# Editing a nanobody against a Bacteroides DUF4248 domain-containing protein

The target was a DUF4248 domain-containing protein from Bacteroides: MENHCIEEPFVIRSYSKSELAHLYNPDMPIVPAMRKMRYWISRNPDLHKAMYQAAESPGDHRYTRRQVRLIVNTLGEP

The starting nanobody, numbered sequentially rather than by an antibody scheme, was: QVQLVESGGGLVQAGGSLRLSCAASGFTGEINVMRWYRQAPGKEREWVAAIYLRDDLTYYADSVKGRFTISRDNAKNTVYLQMNSLKPEDTAVYYCNVLERLSSHQLEEYWGQGTQVTVSA

Predicted complex (target, then binder):
């Protein structure tokens, strides 16, 4: 049972890439949603540069808490 | 009406300095980040620097890091680019860029008219 009428604050933490993509585009299938996330990251070179300055791997299935904070600073909360 | 107005460009000798300004107005949504880009003749526009307005974090392209500083003045809704130790390869039109969040799923990107920076040998 979901509480659709209750405002839920977004929490800065680690998310799987599919999970975060869904939060930003809930009406979109997962694959297109993840593609859109990659597109917006690529259009923001400062974000892209900052996301990969630490020891994060491109093959990771998750964004770290640090990466999520950077995404939110650029795109706003989902 | 969204407006971005750049100023401060000009002609300067190599090793010199310039300070660019970008005055922003007319935004109705949240402004998340303000950026400088530049475009040299015959080249693609390239990103130079960014400042995030929520936390004042700054980022720089490798080619300008240590020489350029992006900053802002909250009282005047203005972003600056202090350019020191200028080189001829810094010659370009410099553009202000703003990313505005209008809704949870709507982002808009705006560009200024550009200001010319010319660095002579």
């Amino acid at each position: 049972m979901e509480n659709h009428c209750i405002e839920e604050p977004f929490v800065i933490r680690s998310y799987s890439k599919s999970e975060l993509a869904h939060l930003y585009n809930p009406d979109m299938p997962i694959v297109p949603a993840m593609r859109k996330m990659r597109y917006w990251i690529s259009r923001n070179p400062d974000l892209h540069k900052a996301m990969y300055q630490a020891a994060e791997s491109p093959g990771d299935h998750r964004y770290t808490r640090r990466q999520v904070r950077l995404i939110v600073n650029t795109l706003g909360e989902p | 009406q969204v407006q971005l107005v750049e100023s401060g460009g000009g002609l300067v000798q190599a090793g010199g300095s310039l300070r660019l300004s970008c005055a922003a107005s007319g935004f109705t949504g949240e402004i998340n980040v303000m950026r400088w880009y530049r475009q040299a003749p015959g080249k693609e526009r390239e990103w130079v620097a960014a400042i995030y307005l929520r936390d004042d974090l700054t980022y720089y392209a490798d080619s300008v890091k240590g020489r350029f500083t992006i900053s802002r003045d909250n009282a005047k809704n203005t972003v600056y680019l202090q350019m020191n130790s200028l080189k001829p390869e810094d010659t370009a039109v410099y553009y202000c860029n703003v990313l505005e969040r209008l809704s949870s799923h709507q982002l808009e990107e705006y560009w200024g008219q550009g200001t010319q920076v010319t660095v002579s040998a």

All structures and binding outcomes here were computed, and none was measured.

## Arginine 35 to serine

The first candidate changed arginine 35 to serine in CDR1 and was predicted to be the weaker binder. Arg35 had lain against the target's Asn44 and Asp46, hydrogen-bonding to the first and forming a salt bridge with the second. Serine probably lacked the necessary reach and charge, although the candidate could not be placed reliably. The starting sequence remained the working design.

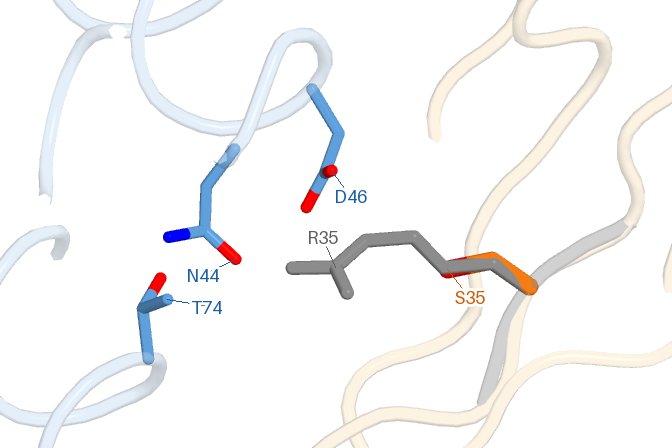
Arginine 35 (gray) to serine (orange), laid onto the earlier pose, with target Asn44, Asp46 and Thr74 in blue. Each close-up shows one of several predicted models, with close polar atoms joined by dashes; the description keeps to bonds found in a majority of the models.

## Tyrosine 52 to asparagine and leucine 107 to isoleucine

With tyrosine 52 changed to asparagine and leucine 107 to isoleucine, predicted association was disfavored relative to the working design. In CDR2, Tyr52 had touched target Asp46, Asn73 and Thr74, hydrogen-bonding to Asp46 and Thr74. In CDR3, Leu107 had rested on target Trp40 and Leu75. No dependable pose emerged, and neither edit could be blamed alone.

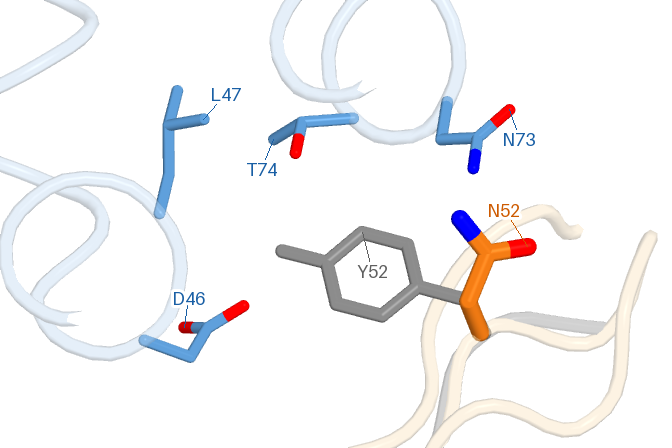
Tyrosine 52 to asparagine, laid onto the earlier pose, with target Asp46, Asn73 and Thr74.

## Tyrosine 52 to proline

When tyrosine 52 to proline was tried, modelled binding dropped. Proline could not reproduce the tyrosine's contacts, and its constrained backbone may have distorted CDR2. The pose was too uncertain to confirm this.

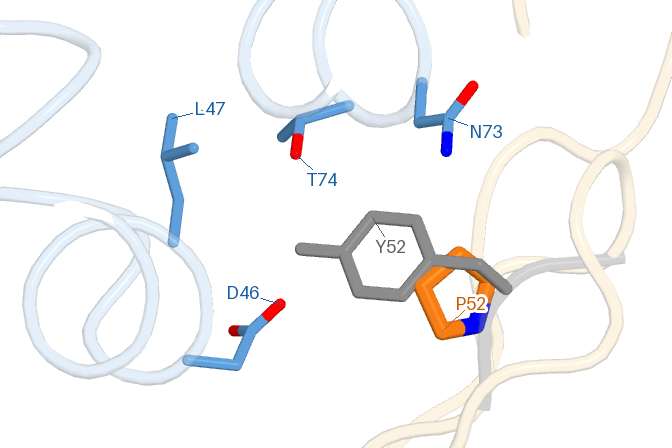
Tyrosine 52 to proline, overlaid on the earlier pose beside target Asp46, Asn73 and Thr74.

## Arginine 35 to tyrosine

The arginine 35 to tyrosine candidate performed worse than the working design in prediction, with no clear placement. Tyrosine is large and can donate a hydrogen bond, so the loss suggested that these properties could not replace a flexible positive side chain beside target Asp46.

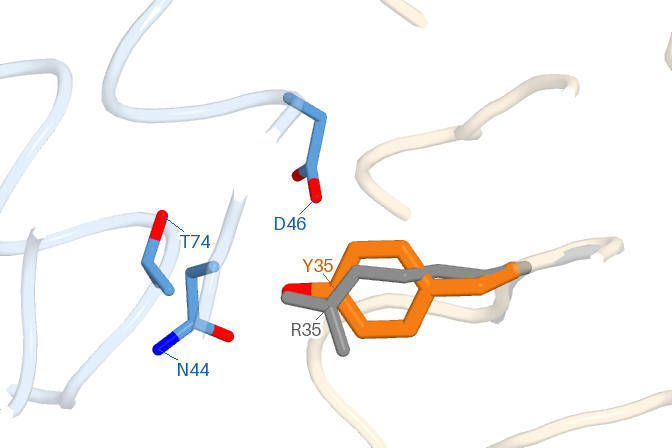
Arginine 35 to tyrosine, overlaid on the earlier pose beside target Asn44 and Asp46.

## Tyrosine 52 to leucine and leucine 57 to serine

The computed interface for tyrosine 52 to leucine with leucine 57 to serine was likely worse than that of the working design. The first edit removed a ring that met the target, while the second altered a CDR2 residue with no consistent contact. The pose was unresolved, and their effects could not be separated.

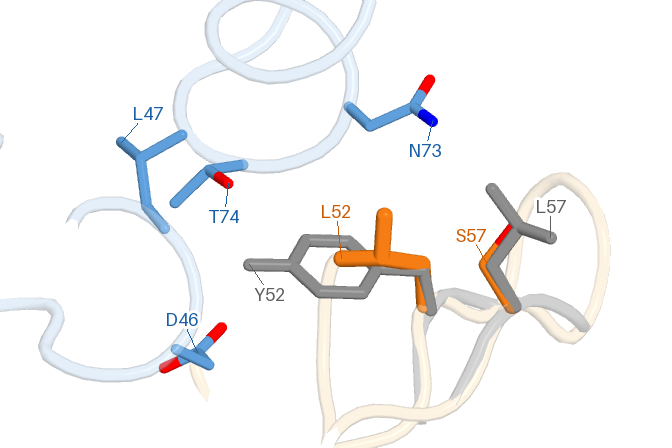
Tyrosine 52 to leucine and leucine 57 to serine, laid onto the earlier pose near target Asp46, Asn73 and Thr74.

## Tyrosine 52 to phenylalanine

Against the working design, tyrosine 52 to phenylalanine was expected to lose on binding. It kept the ring but removed the hydroxyl that had bonded to target Asp46 and Thr74. A ring may have suited this partly polar site only with those bonds, though no trustworthy pose showed it.

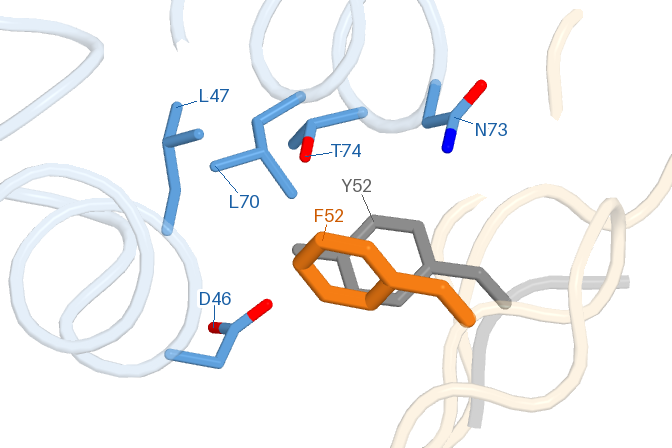
Tyrosine 52 to phenylalanine, with target Asp46, Leu70, Asn73 and Thr74.

## Arginine 35 to asparagine and tyrosine 59 to asparagine

A candidate combining arginine 35 to asparagine with tyrosine 59 to asparagine was predicted to be the weaker binder. It gave up both the charge facing target Asp46 and a CDR2 ring that had rested on target Ala50. Its placement was uncertain, as was each edit's share of the loss.

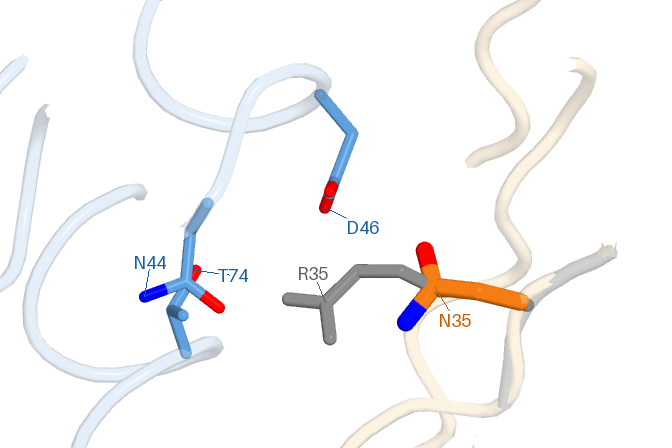
Arginine 35 to asparagine, laid onto the earlier pose, with target Asn44 and Asp46.

## Tyrosine 52 to isoleucine

For the binder carrying tyrosine 52 to isoleucine, predicted association was strongly favored over the working design. Ile52 lost the tyrosine's hydrogen bonds and touched only target Asn73, but the binder's Val33 now met target Thr74, and its Tyr59 met target Asp46.

A compact side chain branched at the beta carbon may have let these neighbors settle closer. Shape seemed to matter, since asparagine and leucine had not helped, though each had come with a second edit. This candidate became the working design.

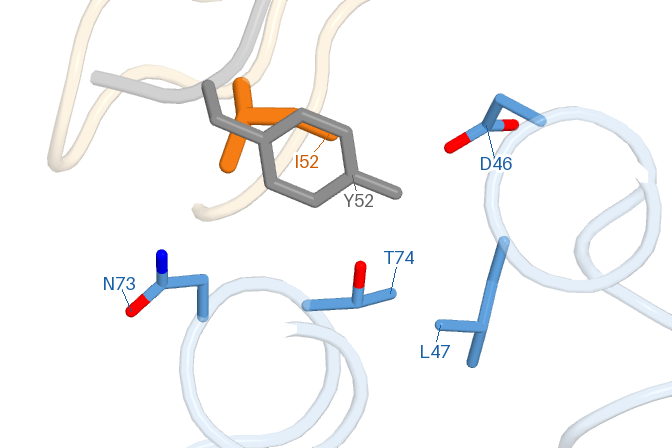
Tyrosine 52 to isoleucine, with target Asp46, Asn73 and Thr74.

## Arginine 35 to serine, alongside Ile52

Arginine 35 to serine was tried on the new working design, and modelled binding fell sharply, leaving no reliable pose. Arg35 had still bonded to target Asn44 and paired with Asp46, and the new packing apparently could not compensate for its removal.

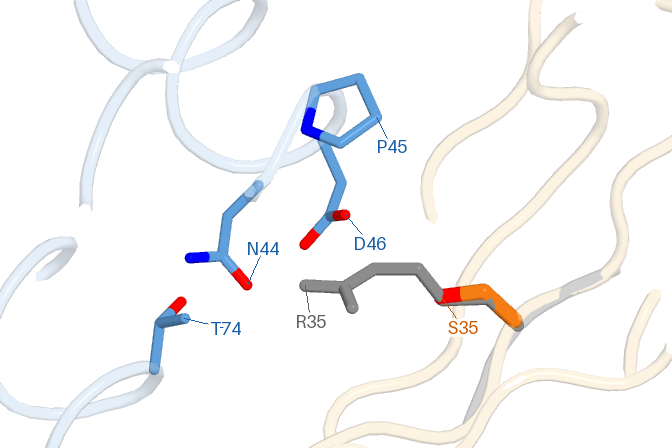
Arginine 35 to serine, overlaid on the earlier pose beside target Asn44, Pro45 and Asp46.

## Leucine 99 to glycine

The leucine 99 to glycine candidate was predicted to perform far worse than the working design. Leu99, in CDR3, had leaned on target Thr74. Glycine may have left a cavity or loosened the loop, but the complex could not be modelled with confidence.

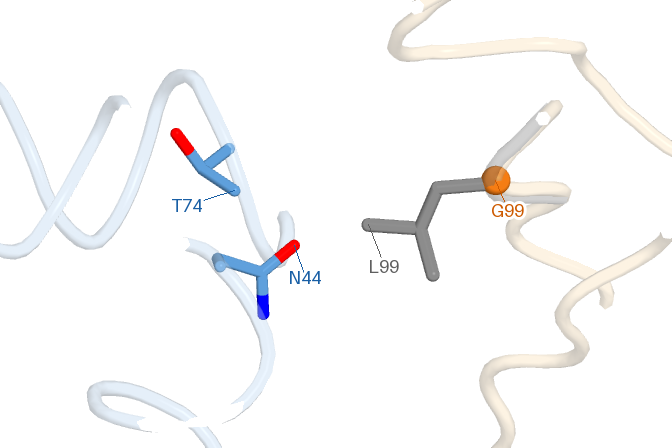
Leucine 99 to glycine, laid onto the earlier pose, with target Asn44 and Thr74.

## Arginine 54 to serine

With arginine 54 changed to serine, the computed interface was likely worse. In CDR2, Arg54 had lain along target Asn73 and formed a salt bridge with Glu77, in a target loop. Serine only grazed Asn73, so lost reach and charge were plausible causes.

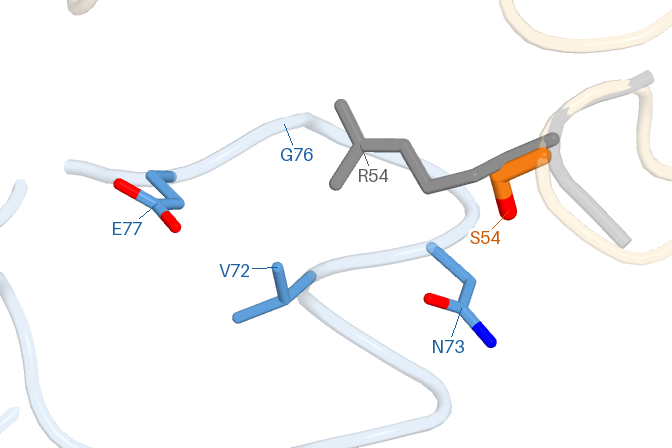
Arginine 54 to serine, with target Asn73 and Glu77.

## Leucine 99 to aspartate

Against the working design, leucine 99 to aspartate was expected to lose heavily on binding. Asp99 left target Thr74 and only brushed Asn44. The binder's Asn32 lost its bond to the Thr74 backbone, and framework Tyr37 parted from target Pro45. Binder Arg101 traded contact with target Gly76 for Tyr24 and a bond to the Leu75 backbone. A charge in place of a nonpolar side chain seemed to unsettle the surrounding interface.

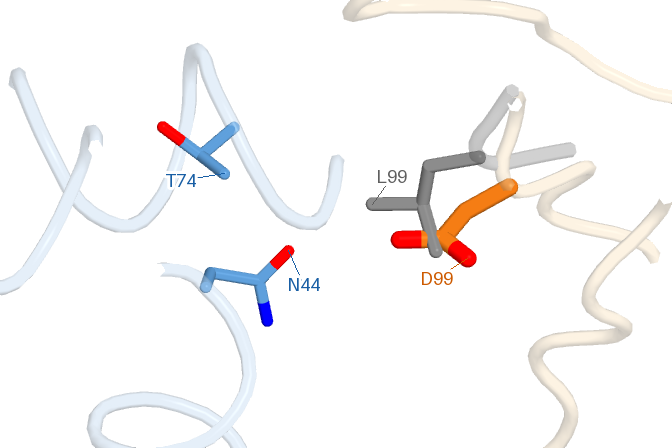
Leucine 99 to aspartate, with target Asn44 and Thr74.

## Alanine 50 to serine

Built from the working design, the alanine 50 to serine candidate was the weaker binder in prediction. This CDR2 residue kept its contact with target Asp46 and added a hydrogen bond to it, so the contacts did not explain the loss. Possibly the bond did not repay the cost of stripping water from the hydroxyl.

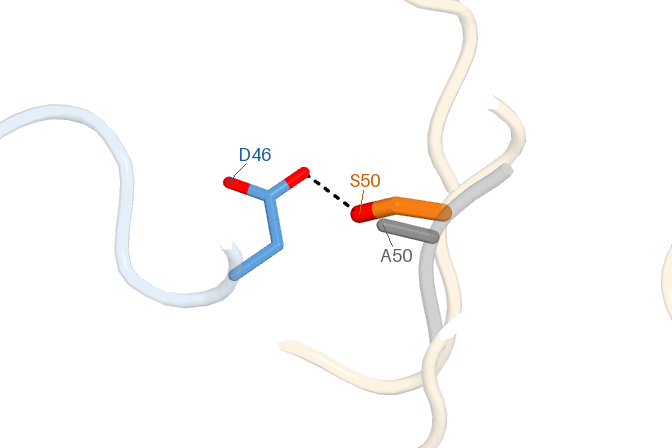
Alanine 50 to serine, with target Asp46.

## Arginine 54 to asparagine

For the binder carrying arginine 54 to asparagine, predicted association was strongly disfavored. Asn54 hydrogen-bonded to target Asn73, but the salt bridge to Glu77 vanished and binder Tyr37 left target Pro45. As with serine, a short neutral residue appeared a poor substitute for arginine.

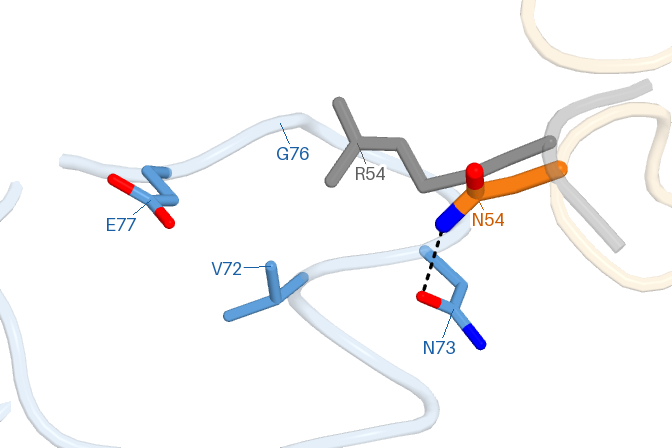
Arginine 54 to asparagine, with target Asn73 and Glu77.

## Arginine 35 to glycine

When arginine 35 to glycine was tried, modelled binding dropped steeply and no convincing pose remained. With no side chain to reach target Asn44 or Asp46, the result supported the view that Arg35 was an anchor.

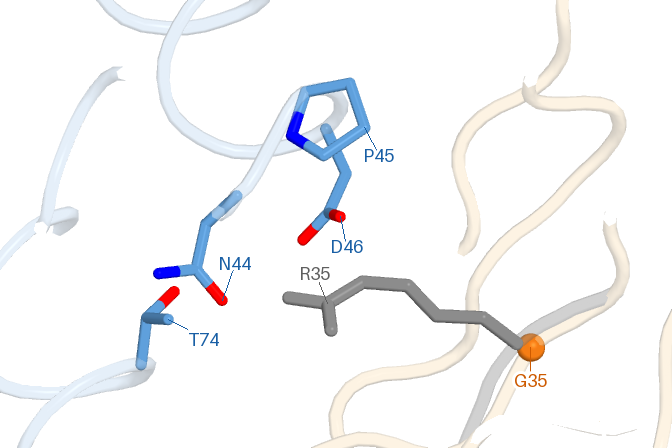
Arginine 35 to glycine, overlaid on the earlier pose beside target Asn44 and Asp46.

## Tyrosine 59 to valine and serine 104 to arginine

The candidate pairing tyrosine 59 to valine with serine 104 to arginine was predicted to perform better than the working design. Val59 met target Lys49, whereas the tyrosine had met Asp46 and Ala50. In CDR3, Ser104 had only skimmed target Glu77 and Pro78, while the longer Arg104 hydrogen-bonded to the Pro78 backbone.

Binder Asp55 gained a salt bridge with target Arg69 and contact with Asn73. The binder's Arg35, Tyr37 and Leu107 lost packing against target Asn44, Pro45 and Trp40, respectively. Neither edit could be credited alone, and both entered the working design.

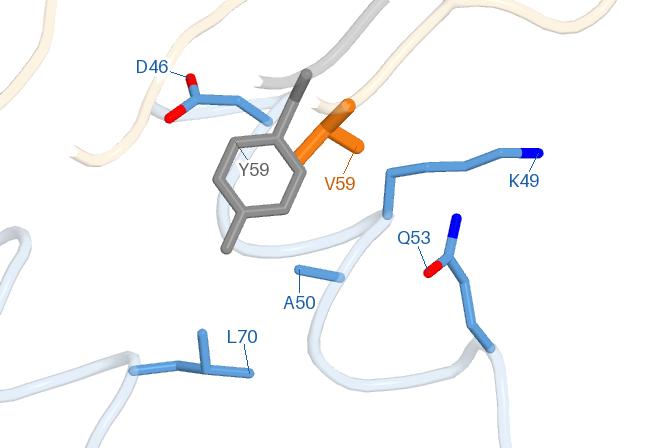
Tyrosine 59 to valine, with target Asp46, Lys49 and Ala50.

## Asparagine 32 to arginine

The computed interface for asparagine 32 to arginine was likely better than that of the working design. In CDR1, Asn32 had bonded to the target backbone at Thr74, and Arg32 instead reached it at Val72 and Asn73. Its long, hydrogen-donating side chain plausibly suited carbonyls near the end of that helix.

Binder Val59 gained contact with target Asp46, and Leu107 returned to target Trp40. Binder Asp55 lost its new salt bridge and packing, and Leu99 left target Thr74. The edit was kept.

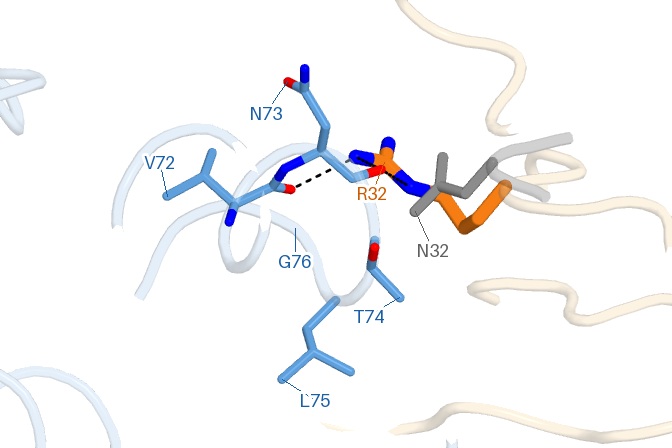
Asparagine 32 to arginine, with target Val72, Asn73 and Thr74.

## The final design and what the target favored

The best design, predicted to bind far better than the start, carried Arg32, Ile52, Val59 and Arg104: QVQLVESGGGLVQAGGSLRLSCAASGFTGEIRVMRWYRQAPGKEREWVAAIILRDDLTVYADSVKGRFTISRDNAKNTVYLQMNSLKPEDTAVYYCNVLERLSRHQLEEYWGQGTQVTVSA

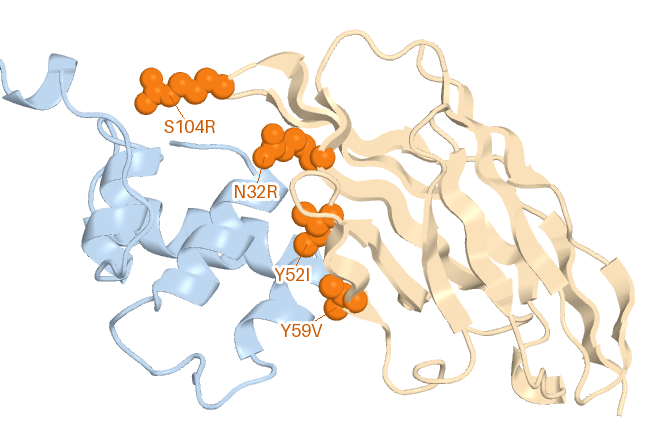
The final complex, with the target pale blue, the binder pale orange and the changed side chains as orange spheres.

In this confidently modelled complex, the binder engaged two main stretches of the target. At target Asn44 to Lys49, the predictions favored a long, positive Arg35 and a small, nonpolar binder Ala50, both facing Asp46. The binder's Tyr37, Trp47 and Val59 supplied packing, and its Asp62 paired with target Lys49.

At target Val72 to Pro78, they favored a compact, branched Ile52 against Asn73 and an Arg32 that reached the backbone. The binder's Val33 and Leu107 added nonpolar contact, and its Asp55 and Arg101 added hydrogen bonds. Arg104, which finally rested on target Pro78, was favored as a pair with Val59. Binder Arg54 and Leu99 outperformed their replacements, although the final model showed neither the former's salt bridge nor the latter's contact.

The predictions argued against replacing Arg35, shortening Arg54, or placing glycine or aspartate at binder position 99, proline or phenylalanine at 52, or serine at 50. At positions 50 and 52, they appeared to reward nonpolar fit more than additional hydrogen bonds.